The target is 8-oxo-dGTP diphosphatase from Emergencia.

Target sequence: MKHLEVSCGIIIRDQQVLCVQRNIGKYDDVSLKWEFPGGKLEAGENAEQALRRELLEELDIDIDESNVKYFCTVSHQYPDFDITLYCYICNVKFINVNLKEHIDMKWVNADTIFELDWAAADLTVVKALVAKGW

Starting minibinder: DEEYEEIAFRIARKVLRKAKPEERREFLRIVDSYLEAGEEPSLSFFRERARNSVPFKVALSALLYMRRSGEDAEEFYRFLRRYREMVREILRE

No experimental measurements are involved: all structures and binding effects are computational predictions.

Trial 1. Carrying A19M+D32E, the modelled complex appears less stable than with the starting design, which remains the current lead. Binder position 19 lies in a loop and position 32 in helix 2, and neither makes lasting contact with the target before or after. Both side chains grow longer, but the contacts do not explain the loss.

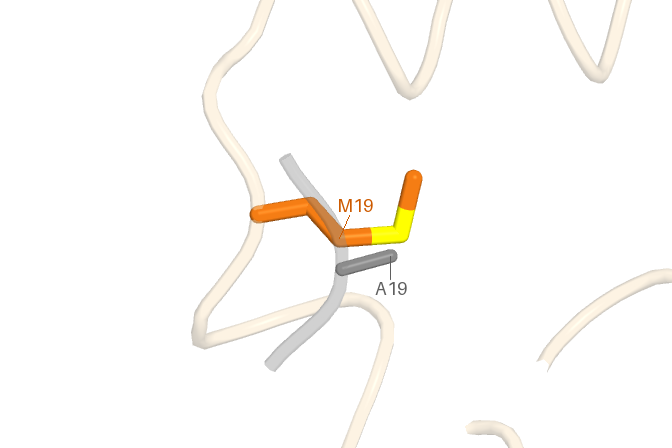
A19M, with the old binder overlaid on the new pose and no target residue near enough to draw; close-ups show old side chains in gray, new ones in orange and target residues in blue. Dashes in these pictures mark polar contacts in a single prediction; the description keeps to bonds found in a majority of the models.

Trial 2. In terms of predicted binding, A12F+R68Y makes the binder far inferior to the current lead. In helix 1, F12 rests against target I24, which alanine only grazed. In helix 4, Y68 still touches target E101 but lacks the charge for arginine's salt bridge. Binder Y4 and I7 also leave target K26, and binder I11 leaves target Y27. The bulky phenylalanine may displace helix 1, although its effect cannot be separated from the lost charge pair.

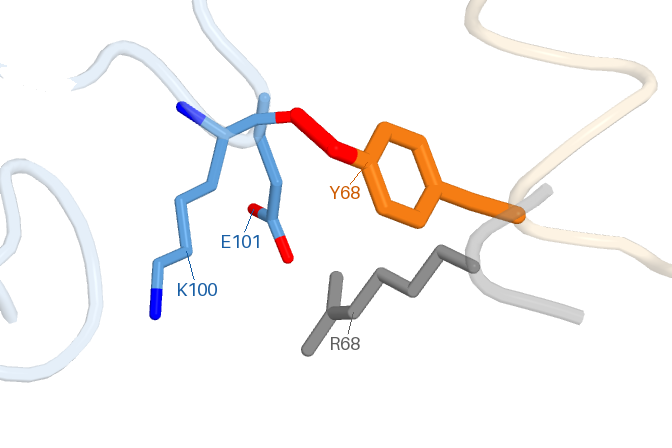
R68Y with target K100 and E101.

Trial 3. The predicted outcome for Y4F+R51W, against the current lead, is a large loss. The variant cannot be placed reliably on the target. In the lead, Y4 in helix 1 hydrogen-bonds to the backbone of target I24 and lies against G25 and K26, while R51 in helix 3 forms a salt bridge with target D104. Phenylalanine lacks the hydroxyl and tryptophan the charge, so either could be responsible.

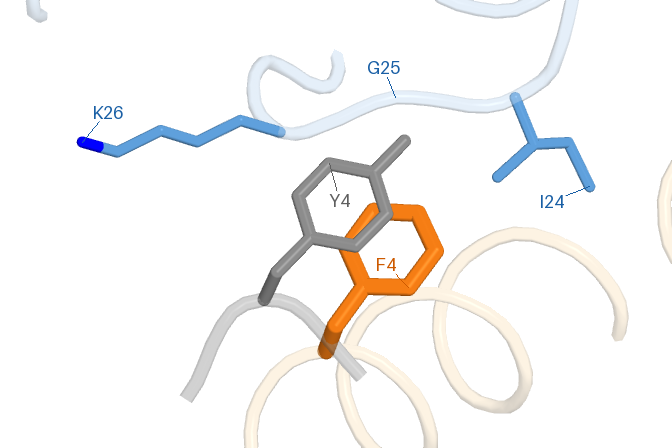
Y4F with target I24, G25 and K26.

Trial 4. For the Y4L+K57I variant, we expect much weaker binding than the current lead's. No dependable binding mode emerges. Leucine removes both the ring and the hydroxyl at binder position 4. K57, in helix 4, hydrogen-bonds to target Q21 and runs along Q21, L32 and I103. Isoleucine keeps its hydrophobic character but probably lacks the reach, and has no amine to offer the glutamine.

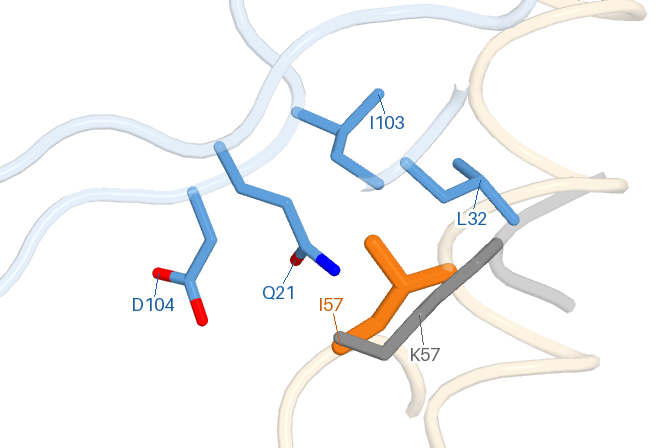
K57I, overlaid on the earlier pose, with target Q21, L32, I103 and D104.

Trial 5. With L64P, the binder is expected to bind far less tightly than the current lead. Its position on the target becomes uncertain. Binder L64 sits against target I103, a natural hydrophobic pairing. Proline gives up much of that surface and cannot donate a backbone hydrogen bond, so it may also distort helix 4, which carries much of the interface.

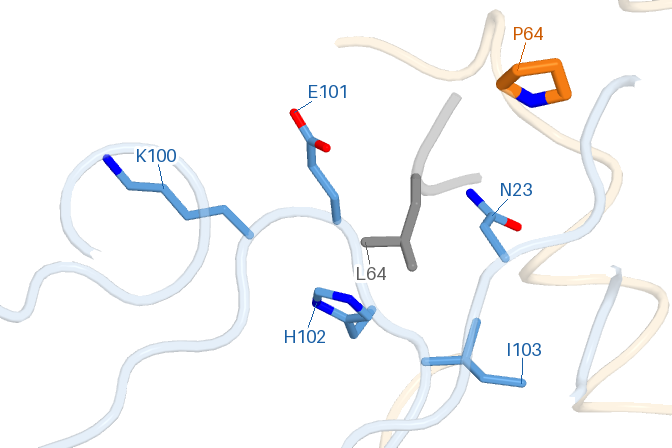
L64P, overlaid on the earlier pose, with target N23 and K100 through I103.

Trial 6. The R47Y+L64M change is predicted to hurt binding badly relative to the current lead. R47, in helix 3, hydrogen-bonds to the backbone of target H102 and I103, whereas tyrosine only brushes L99 and I103. Binder M64 contacts target E101 in place of I103. The binder also loses R51's salt bridge to D104, Y4's contact with K26 and I11's with Y27. A new salt bridge from binder R10 to target D28 apparently cannot offset the looser hold around I103.

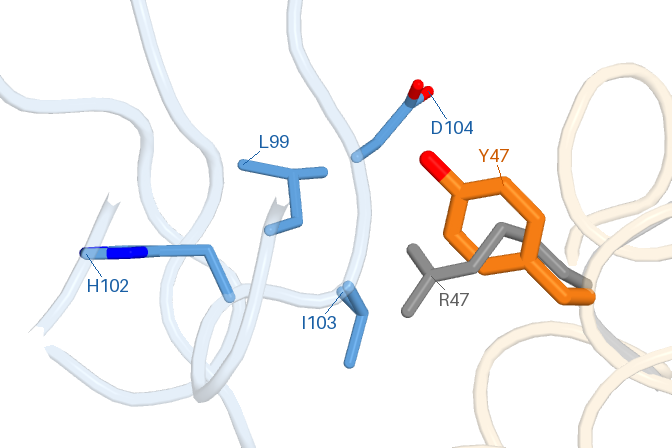
R47Y with target L99, H102, I103 and D104.

Trial 7. Carrying V15A+S61D, the modelled complex appears much less stable than the current lead's. The binder finds no convincing placement. Alanine shortens V15, the helix 1 residue that touches target L32. S61, in helix 4, fits against target N23 and I24 and hydrogen-bonds to the I24 backbone. A larger, charged aspartate plausibly suits that close fit poorly, though neither change is tested alone.

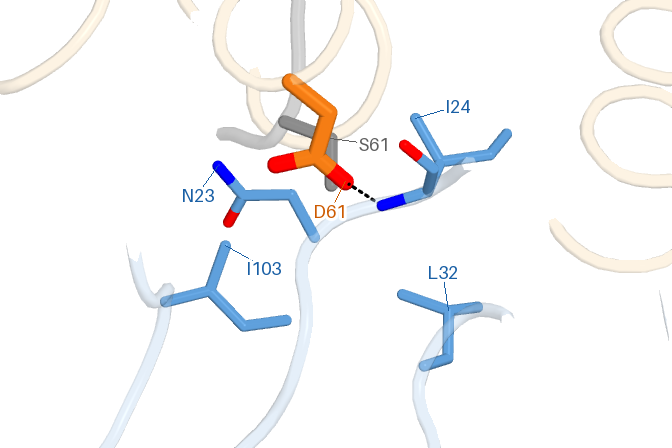
S61D with target N23, I24, L32 and I103.

Trial 8. For target binding, I11N+R68Y presumably leaves the binder inferior to the current lead. Binder I11 spans target I24, K26, Y27 and D28. Asparagine keeps the D28 contact and hydrogen-bonds to the backbone of G25 and K26. Binder Y68 touches target K100 and bonds to its backbone, giving up the E101 salt bridge. Binder V15 gains target I24, while Y4 loses K26. The new hydrogen bonds seem not to repay the lost hydrophobic cover and charge pairing.

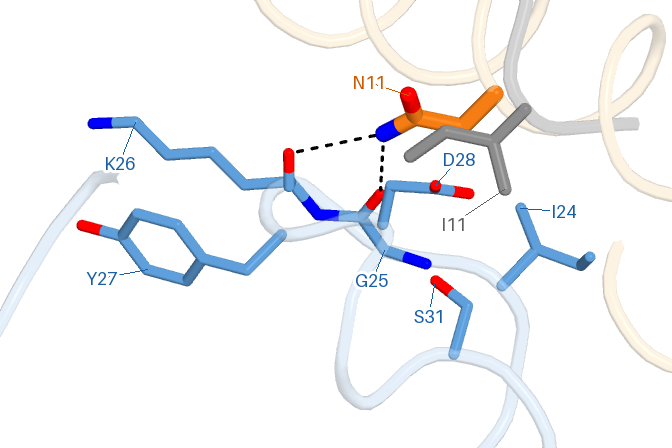
I11N with target I24 through D28 and S31.

Trial 9. The computed result for I11L+S61A, with the current lead as the reference, is a large loss. Although both changes look conservative, the model yields no trustworthy complex. Leucine branches differently from isoleucine and may fit the target's I24–D28 loop less well. Alanine removes the serine hydroxyl, the likely partner of the target's I24 backbone.

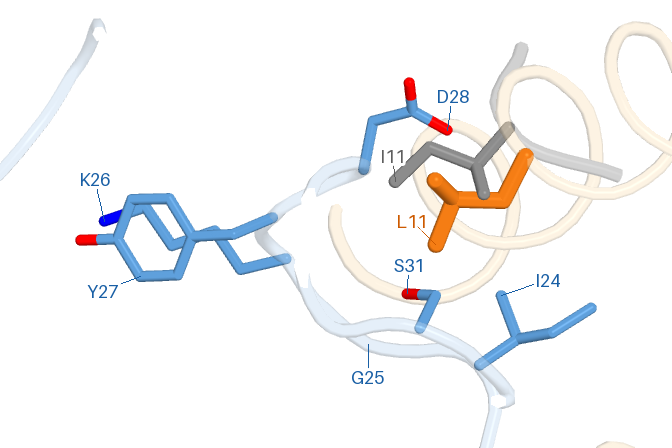
I11L, overlaid on the earlier pose, with target I24 through D28 and S31.

Trial 10. For K57E+R68E, predicted binding is far weaker than the current lead's. No reliable pose is found. Both changes reverse a positive charge on helix 4. Binder E68 would face its former salt-bridge partner, target E101, and binder E57 would replace the lysine at target Q21, near acidic D104. Repulsion is a likely cause.

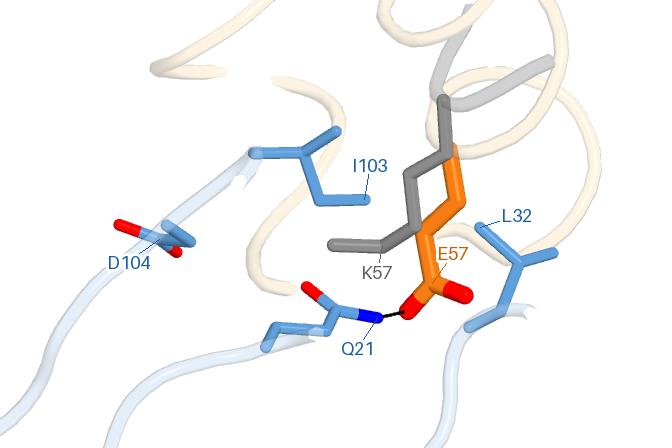
K57E with target Q21, L32, I103 and D104.

Trial 11. With M66L, the binder is expected to bind about as tightly as the current lead, and the change is not kept. Position 66 belongs to helix 4, but neither side chain engages the target. Exchanging hydrophobic residues of similar size appears to be tolerated here.

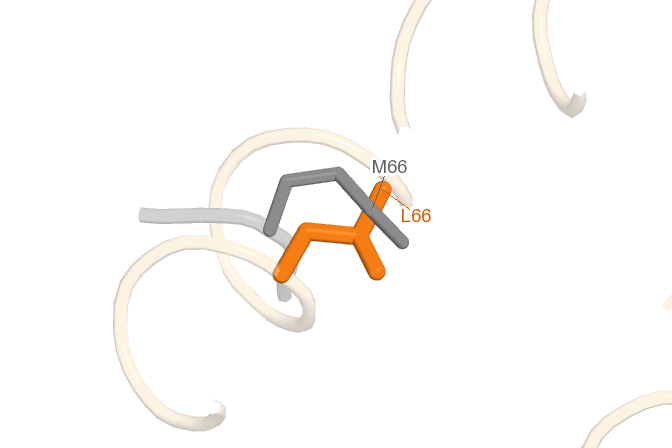
M66L, with no target residue near enough to draw.

Trial 12. The A12G+I90V change is predicted to help binding, and the variant becomes the current lead. Glycine removes binder A12's marginal contact with target I24, and position 90, in helix 5, stays clear of the target. The contacts shift elsewhere: binder Y4 settles against target I24 and R10 forms a salt bridge with D28, while Y4 and I7 leave target K26 and I11 leaves Y27. Less bulk at position 12 may let helix 1 seat differently, consistent with the poor result for the A12F pair, but I90V could also contribute.

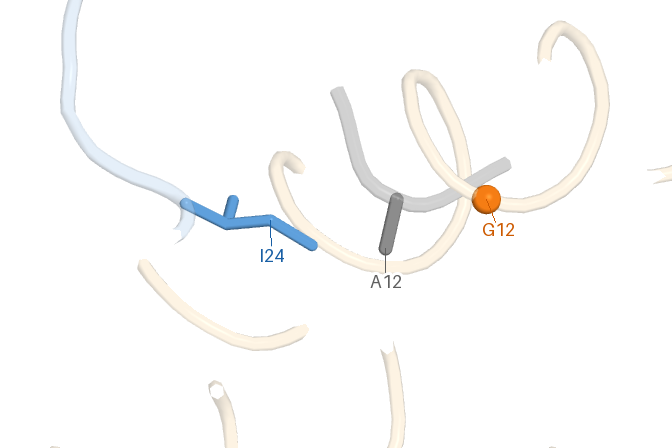
A12G with target I24.

Trial 13. Carrying Y4D+S61P, the predicted complex appears far less stable than the current lead's. The binding mode is left unresolved. Aspartate removes the binder ring that now lies against target I24. Proline takes away S61's hydrogen bond to the same target residue and may bend helix 4. Both changes thus affect the hold on I24.

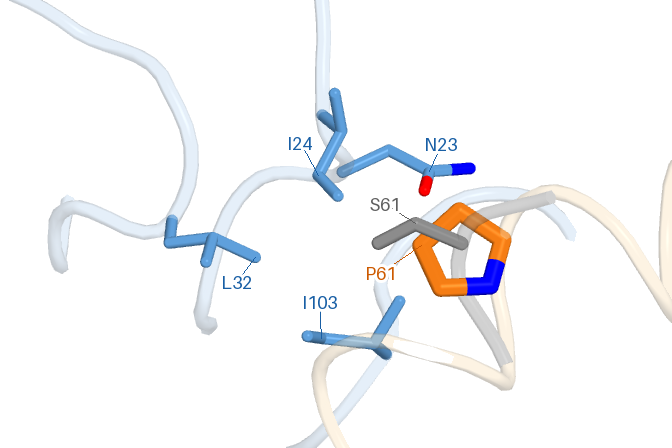
S61P with target N23, I24, L32 and I103.

Trial 14. In terms of modelled binding, L60K+L64V makes the binder much worse than the current lead. It has no well-defined position on the target. These binder leucines lie a turn apart on helix 4 and together cover target I103. Lysine brings a charge to that nonpolar patch, while valine is shorter and less suited to a helix, so both plausibly weaken the cover.

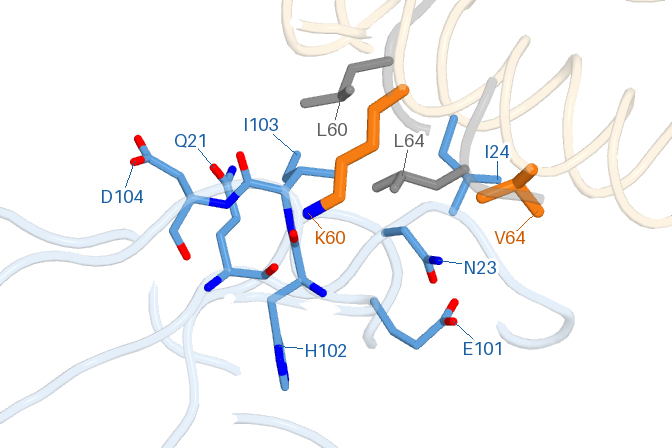
L60K+L64V, overlaid on the earlier pose, with target Q21, N23, I24 and E101 through D104.

Trial 15. The predicted outcome for K14A, compared with the current lead, is a loss. In the lead, K14 in helix 1 forms a salt bridge with target D28, and alanine makes no lasting contact. Because this change stands alone, it gives fairly direct support for a positive charge opposite D28.

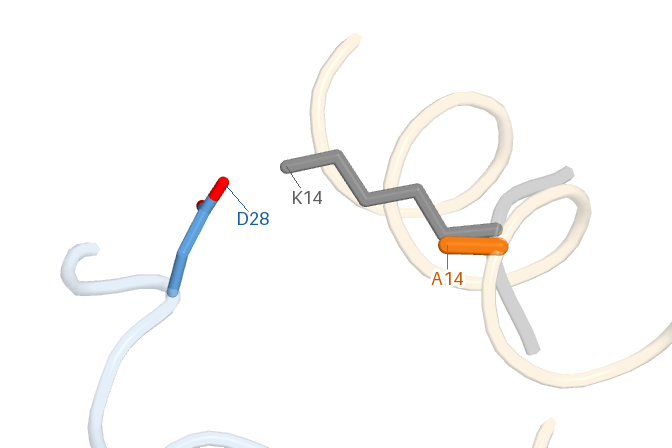
K14A with target D28.

Trial 16. For the V54P variant, we expect binding on par with the current lead's, and the lead is retained. Neither residue at this helix 4 position engages the target. Binder I7 regains target K26, while V15 loses L32. Proline is probably tolerated because position 54 lies near the start of the helix, where it disrupts less than at position 64.

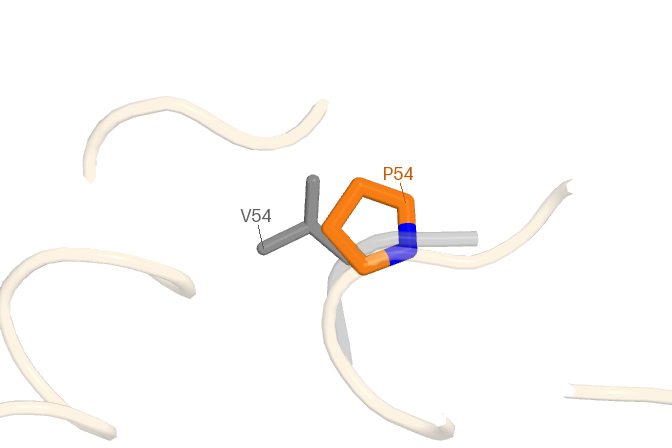
V54P, with no target residue near enough to draw.

Trial 17. With A8V, the binder is expected to bind more tightly, and this variant becomes the current lead. Like alanine, valine at this helix 1 position only grazes target I24. Around it, binder Y4 trades side-chain packing against I24 for a hydrogen bond to its backbone, and I7 gains target G25 and K26. Salt bridges from binder R10 to target D28 and from K57 to D104 disappear. The extra bulk may help indirectly, by adjusting how helix 1 meets the target loop.

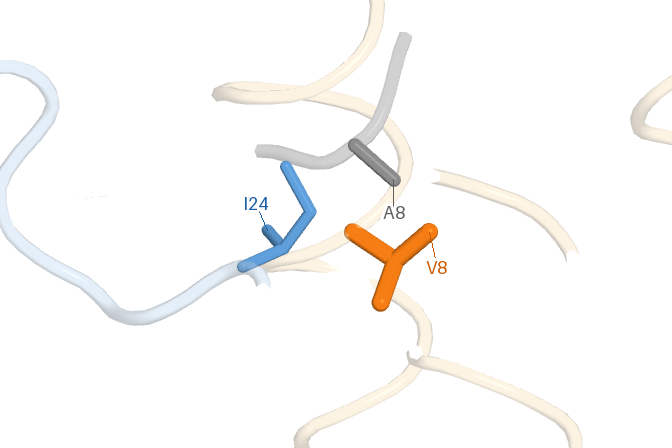
A8V with target I24.

Trial 18. The A59V change is predicted to hurt binding relative to the current lead. Position 59, in helix 4, does not engage the target in either form. Binder I7 loses target G25, I11 loses K26 and K14 no longer lies against D28, although R10 pairs with D28 and I11 reaches S31. Valine may crowd the binder's own fold and shift helix 1.

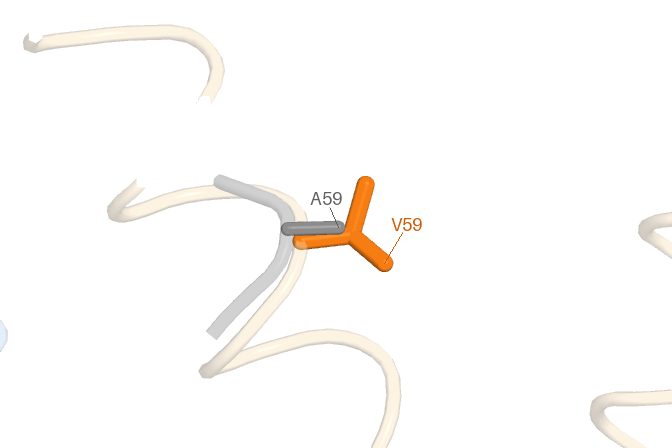
A59V, with no target residue near enough to draw.

Trial 19. Carrying F45E, the modelled complex appears about as stable as the current lead's, so the change is not adopted. Position 45, in helix 3, stays off the interface despite its new charge. Binder Y4 and V8 gain contact with target I24 and L64 with E101, while K14 loses its packing against D28. These shifts seem to balance out.

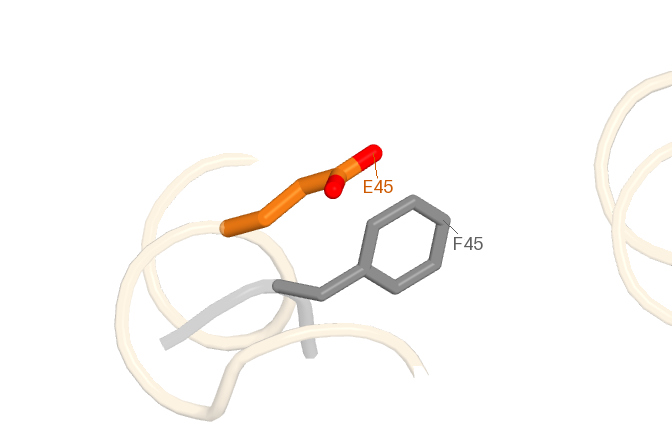
F45E, with no target residue near enough to draw.

The best design carries A8V+A12G+I90V. It has a confidently modelled interface and is predicted to bind far better than the starting design.

Final sequence: DEEYEEIVFRIGRKVLRKAKPEERREFLRIVDSYLEAGEEPSLSFFRERARNSVPFKVALSALLYMRRSGEDAEEFYRFLRRYREMVREVLRE

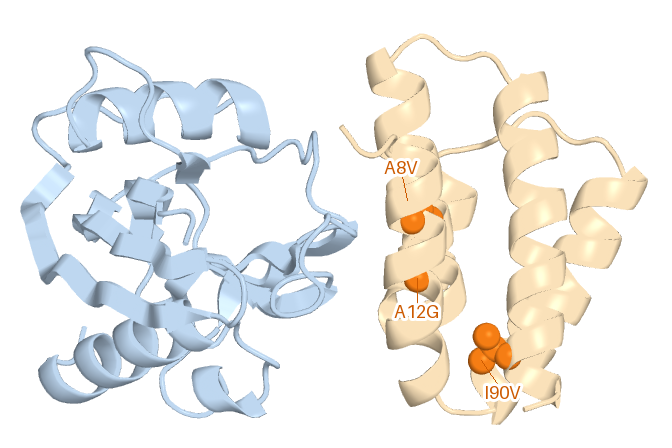
The final complex, with the target in pale blue, the binder in pale orange and side chains that differ from the start as orange spheres.

The predictions favor a binder that holds both the target's N23–D28 loop and its K100–D104 stretch. At the loop, they favor tyrosine at binder position 4 and a small hydroxyl at 61, both bonding to the I24 backbone, with hydrophobic I7, I11 and V58 alongside and a positive residue at 14 opposite D28. On the other stretch, they favor leucines at 60 and 64 over I103, and arginines at 47 for the H102 and I103 backbone, at 51 for D104 and at 68 beside K100 and E101. Between these regions, binder K57 bonds to target Q21 and shares L32 with binder V15. Most of these preferences come from paired changes or from contacts alone, and only K14 and L64 are probed singly.

The predictions disfavor proline in the middle of helix 4, lost or reversed positive charges facing the target's acidic residues, and added bulk at 59 and possibly 12. The predicted gains come from leaving the main contact residues intact and making small size changes outside them, with valine at 8 and with glycine at 12 together with valine at 90.